The target is an archaeal protein of the MoaD/ThiS family, a group of small sulfur carriers with a ubiquitin-like fold. The site combines a greasy patch between helical segments with a neighboring strand and loops, and charged side chains line its rim.

Target sequence: MVSIRLFAGFREKIGAEKIEVSVPVEIRLEDFIRRLGSDYPEIGALIEKSRATIAVNHEIVGMDQIISDSDEIALFPPVSGG

The binder is a nanobody, with this starting sequence: QVQLQESGGGLVQAGGSLRVSCAASGRTSTIASVAWFRQAPGKEREFLAAMSFFGNTEYGDSVRGRFTISRDYAKNSVDLQLDGLRPEDTAVYYCAASLLFGLPVDEDEYDYWGQGTQVTVSS

Residues are numbered sequentially along each chain, without an antibody numbering scheme. At the outset, the binder's F53, F54 and F101 gather around target I33, its S52 and N56 hydrogen-bond to target E48, and its E109 forms a salt bridge with target R51. Every structure and every effect on binding described here comes from computation rather than measurement. Each round mutates the parent sequence, meaning the best design so far.

## Round 1: S52R/F54L

Which way does S52R/F54L move binding? Predicted binding deteriorates. In the parent's CDR2, S52 hydrogen-bonds to target E48, and F54 lies against target I33, G37, I47 and E48. The variant cannot be placed reliably. Arginine may be too long, or leucine may cover too little surface, but the effects cannot be separated.

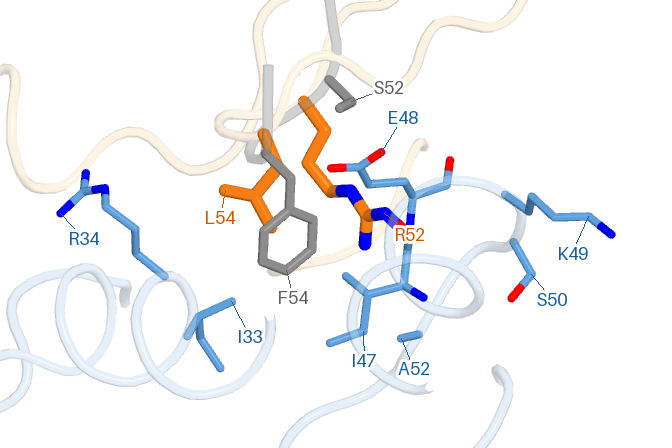
S52R/F54L near target I33, I47 and E48, with old side chains gray, new ones orange and target residues blue. Each close-up shows one of several predicted models, with close polar atoms joined by dashes; only those that persist from model to model count as bonds in the text.

## Round 2: F101I

Is the nanobody a worse binder after F101I? Yes, it is predicted to bind worse. F101, in CDR3, nestles among target I33, I47, I54 and M63, whereas the variant's position is uncertain. Isoleucine is also hydrophobic, so its shape, branched close to the backbone, may be the difficulty.

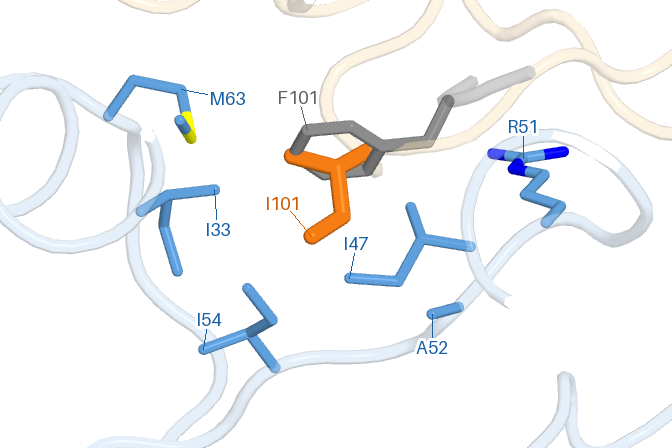
F101I beside target I33, I47, I54 and M63.

## Round 3: F101L

Does F101L undermine what the parent does well? No, it is predicted to build on it. Leucine keeps phenylalanine's contacts with target I33 and I54, gives up I47 and M63, and adds packing and a backbone-to-backbone hydrogen bond with target A52. Smaller than phenylalanine and branched farther out than isoleucine, it may let the backbones meet. F101L joins the parent sequence.

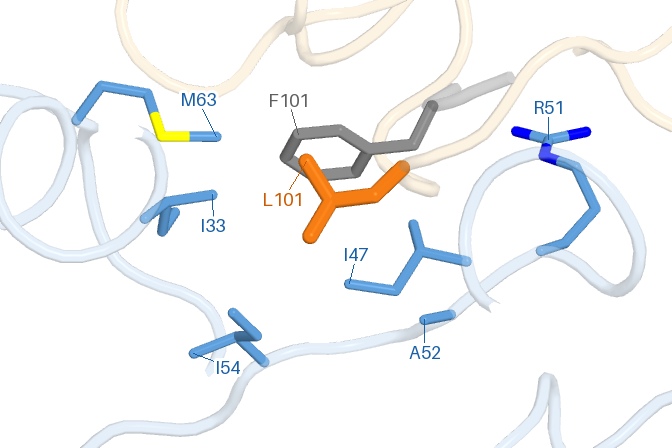
F101L among target I33, I47, A52 and I54.

## Round 4: G102S

How does G102S change binding? It sharply erodes predicted binding. The binder's G102 only grazes target I47, E48 and R51, yet serine leaves no dependable pose. Glycine may allow a backbone bend or close approach that a side chain obstructs. The parent keeps G102.

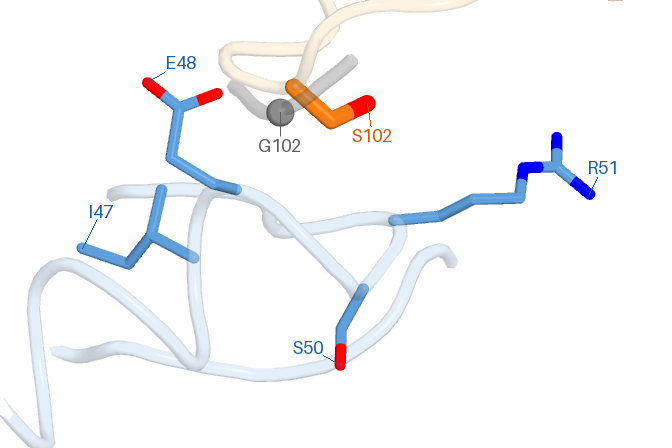
G102S near target I47, E48 and R51.

## Round 5: P104Q

Where does P104Q rank against the parent? Far above it in predicted binding. Proline rests against target R51, while glutamine hydrogen-bonds to the backbone of target S50. The binder's L101 also gains target I47 and T53, and its E109 now packs against target R51. Replacing rigid proline may help the whole loop settle. P104Q is carried forward.

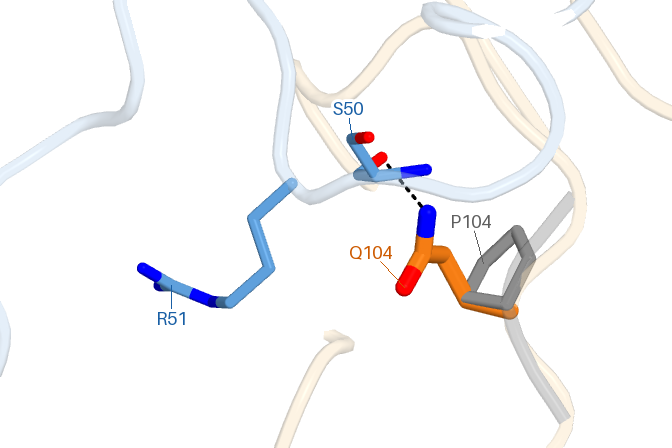
P104Q beside target S50 and R51.

## Round 6: S52Y

In which direction does S52Y shift binding? Steeply downward, in the prediction. The binder's serine hydrogen-bonds to target E48, but the tyrosine variant finds no convincing placement. Both residues carry a hydroxyl, so the likely trouble is the large ring that holds it too far out.

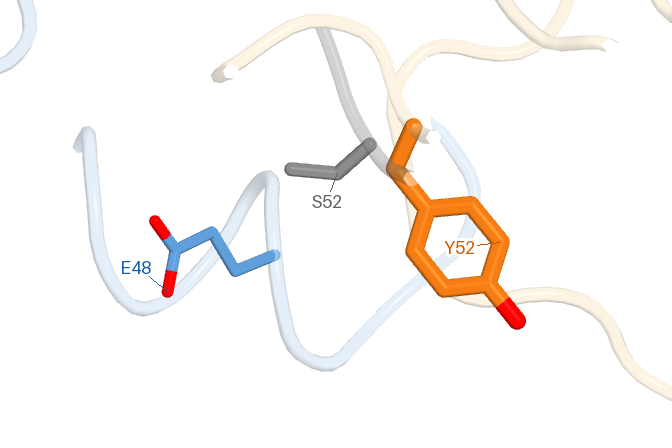
S52Y beside target E48.

## Round 7: A32S/F53L

Does A32S/F53L make a worse binder? Yes, it is predicted to bind far worse. Binder position 32 skims target M63 either way. L53 keeps phenylalanine's contacts with target E30 and I33 and its backbone hydrogen bond to R34, but loses packing against R34 and M63. The binder's Q104 also loses its bond to target S50, while its L103 gains a backbone bond to target E48. Losing the ring is a plausible cause, though neither mutation is tested alone.

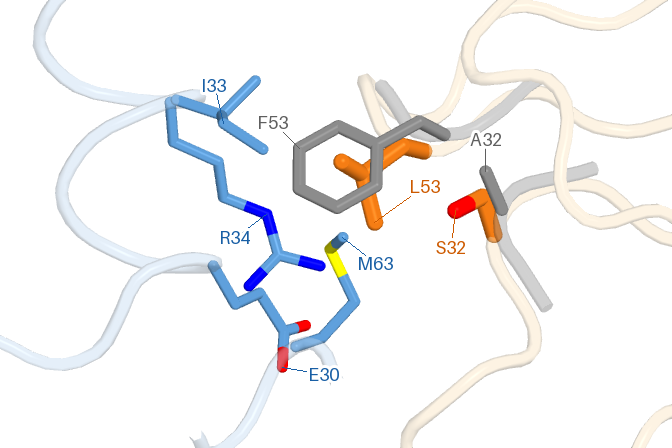
A32S/F53L near target E30, I33, R34 and M63.

## Round 8: A32R/F54Y

Does A32R/F54Y weaken the parent's hold? No, it is predicted to strengthen it. Where alanine merely brushes target M63, arginine packs against it and hydrogen-bonds to target T53 and the backbone of target I54 and V61. Tyrosine preserves phenylalanine's packing and adds a hydrogen bond to the backbone of target I33. The binder's F53 loses its backbone bond to target R34. Both new side chains offer donors suited to backbone oxygens, so neither can take sole credit. Both enter the parent sequence.

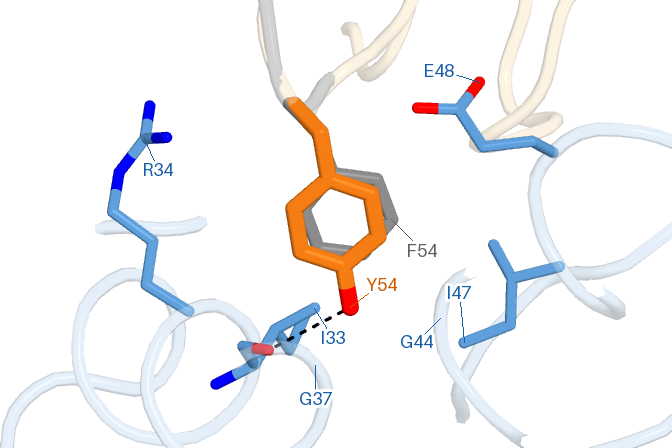
F54Y, from A32R/F54Y, among target I33, G37, I47 and E48.

## Round 9: S29Y/Y54E

What does S29Y/Y54E do to binding? It badly erodes predicted binding. The binder's S29 touches target G62, shares a backbone hydrogen bond with M63 and hydrogen-bonds to D64, while its Y54 covers target I33 and I47. The variant has no trustworthy pose. Tyrosine could crowd the target's loop, or glutamate could sit poorly on a greasy patch beside acidic target E48.

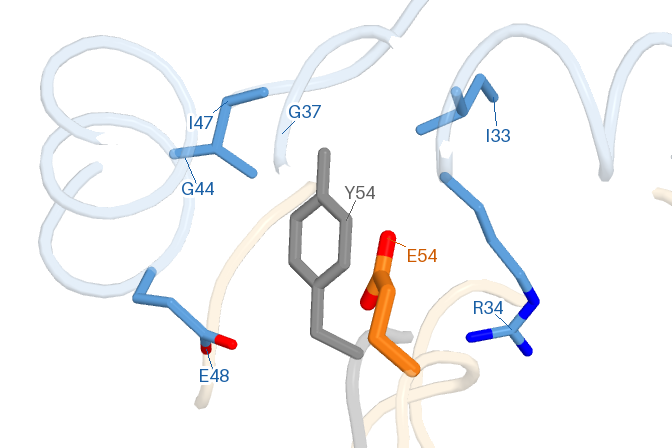
Y54E, from S29Y/Y54E, laid onto the earlier design's pose near target I33, I47 and E48.

## Round 10: G102D

How does G102D rank beside the parent? Far below it in predicted binding. Glycine's light touch on target I47 and E48 gives way to an uncertain placement. Repulsion from target E48 may contribute, but neutral serine also fares badly here, which points to a need for glycine's size or flexibility.

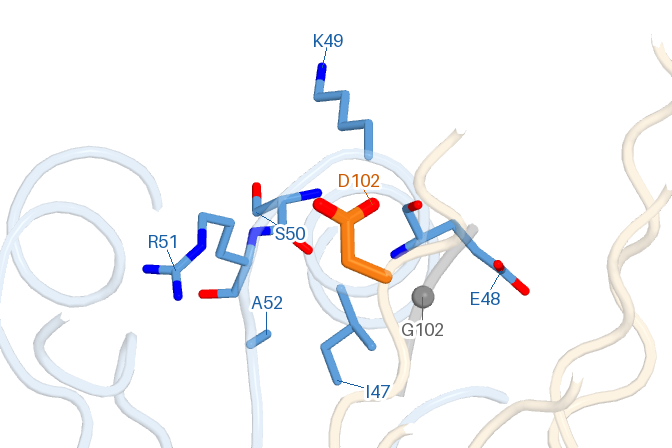
G102D laid onto the earlier design's pose near target I47, E48 and R51.

## Round 11: N56S

Does N56S move binding up or down? Predicted binding stays about the same. The binder's asparagine both packs against and hydrogen-bonds to target E48, while serine keeps only the hydrogen bond. The packing therefore seems dispensable. The parent retains N56.

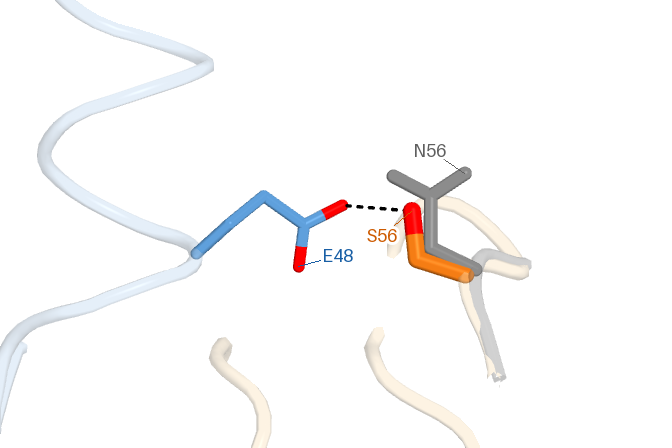
N56S beside target E48.

## Round 12: S52F

Is the S52F variant a worse binder? Yes, far worse by prediction. Phenylalanine cannot replace serine's hydrogen bond to target E48 and makes no lasting contact. The binder's R32 loses its bonds to target T53 and I54, and its Y54 loses packing against target I33. New packing of binder L101 against target A52 and binder Q104 against target R51 does not compensate. Bulk here appears to unsettle the wider interface.

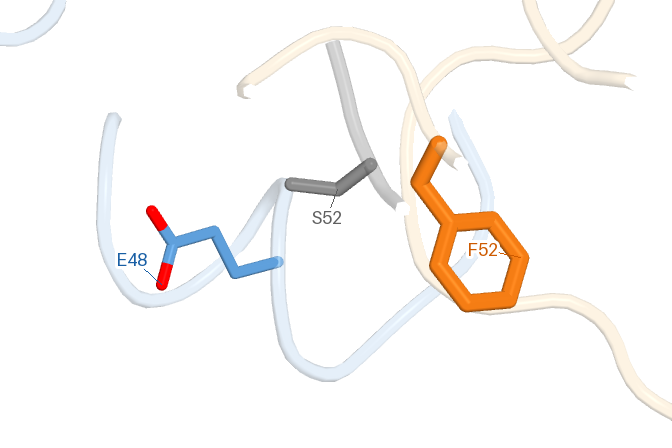
S52F near target E48.

## Round 13: F53N/N56Y

Does F53N/N56Y undercut the parent? Yes, it is predicted to do so severely. The binder's F53 spans target E30, I33, R34 and M63, and its N56 bonds to target E48, but the variant cannot be positioned with confidence. Asparagine may leave nonpolar surface uncovered, or tyrosine may crowd target E48.

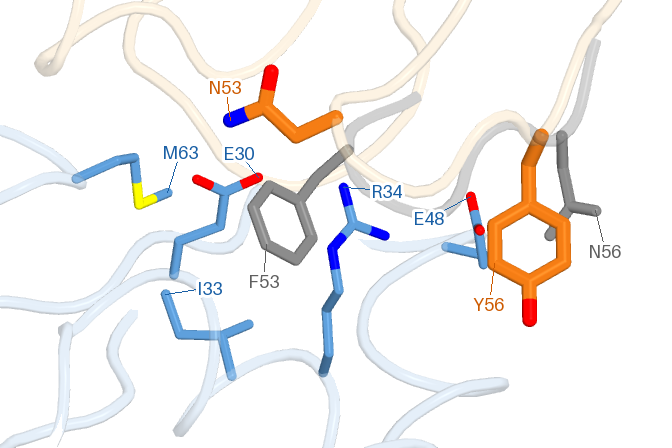
F53N/N56Y laid onto the earlier design's pose near target I33, R34, E48 and M63.

## Round 14: L101Q

How does L101Q affect binding? Predicted binding drops sharply. Leucine sits among target I33, I47, T53 and I54, with its backbone bonded to target A52. With glutamine, no reliable pose emerges. Its size is similar, but burying a polar amide among isoleucines is probably costly.

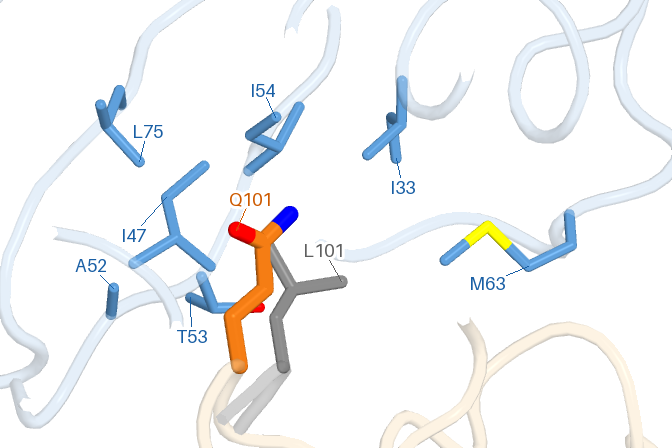
L101Q laid onto the earlier design's pose among target I33, I47 and I54.

## Round 15: L101F

Where does L101F stand against the parent? Far below it in predicted binding. Restoring the original phenylalanine trades leucine's fit among the target's isoleucines for a doubtful placement. This agrees with round 3, and suggests that the ring suits the pocket even less once the surrounding contacts have changed.

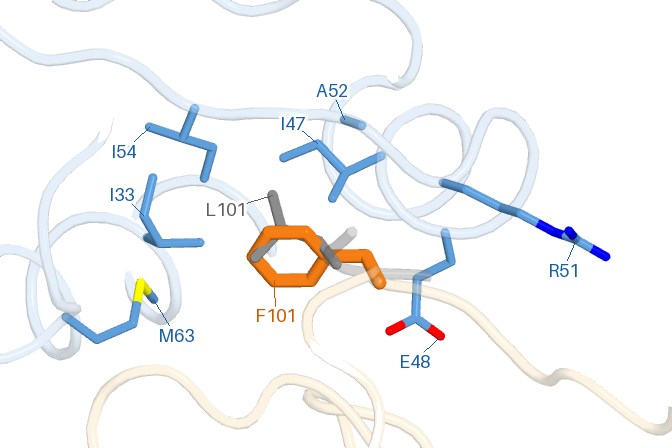
L101F among target I33, I47, I54 and M63.

## Round 16: F53W

Which way does F53W shift binding? Downward, according to the prediction. Tryptophan touches the same target residues as phenylalanine, namely E30, I33, R34 and M63, so the contacts do not explain the decline. A larger ring evidently need not fit better.

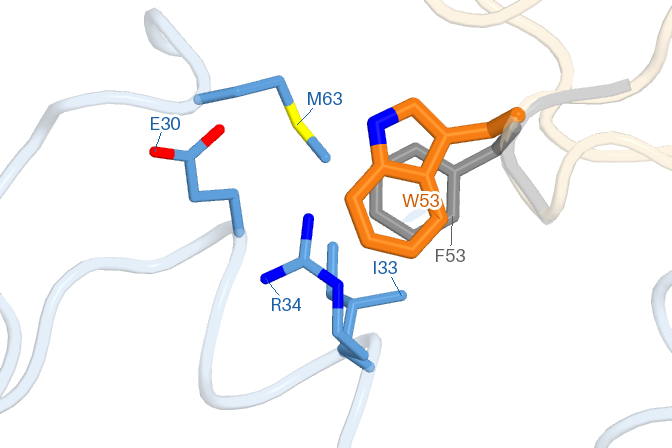
F53W against target E30, I33, R34 and M63.

## Round 17: I31V

Does I31V leave a worse binder? Yes, it is predicted to bind worse. The binder's isoleucine just reaches target M63, and the shorter valine has no consistent contact. So faint a touch explains little, and I31 may instead help shape CDR1.

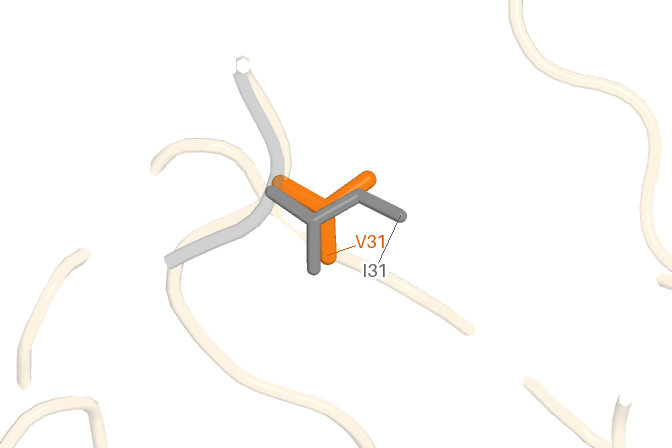
I31V, with no target residue close enough to be drawn.

## Round 18: L100S

Does L100S undermine the parent's grip? Yes, the predicted loss is large. The binder's leucine packs against target R51, A52 and P78, whereas serine only brushes these and target T53. A short polar side chain probably cannot cover this largely nonpolar surface.

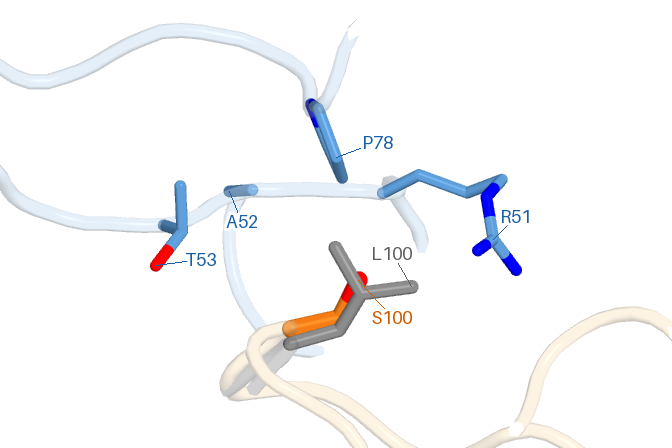
L100S near target R51, A52, T53 and P78.

## What the target wants

The best design is the round 8 variant, carrying A32R/F54Y/F101L/P104Q. It is predicted to bind far better than the starting nanobody, with a confidently modelled interface.

Final sequence: QVQLQESGGGLVQAGGSLRVSCAASGRTSTIRSVAWFRQAPGKEREFLAAMSFYGNTEYGDSVRGRFTISRDYAKNSVDLQLDGLRPEDTAVYYCAASLLLGLQVDEDEYDYWGQGTQVTVSS

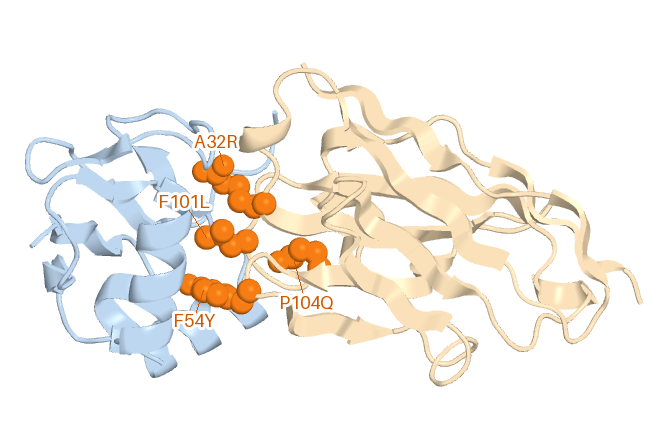
The final complex, with the target pale blue, the binder pale orange and side chains that differ from the start as orange spheres.

The predictions favor a hydrophobic center of carefully matched shape. The binder's L101 fits among target I33, I47 and I54, its F53 and Y54 flank target I33, and its L100 covers target A52 and P78.

Around this center, they favor hydrogen bonds, often to the target's backbone. The binder's Q104 reaches target S50, and its R32 reaches the strand around target T53, although R32 and Y54 are supported only as a pair. Small polar residues at binder positions 52 and 56 serve target E48, with asparagine or serine acceptable at 56. Binder S29 at the target's D64 loop and binder E109 at target R51 also persist, though neither is tested alone.

On the binder, the predictions argue against bulk at 52, replacing glycine at 102, proline at 104, shortening I31 and tryptophan at 53. They also disfavor polar residues at 100 and 101, and even isoleucine or phenylalanine in place of L101.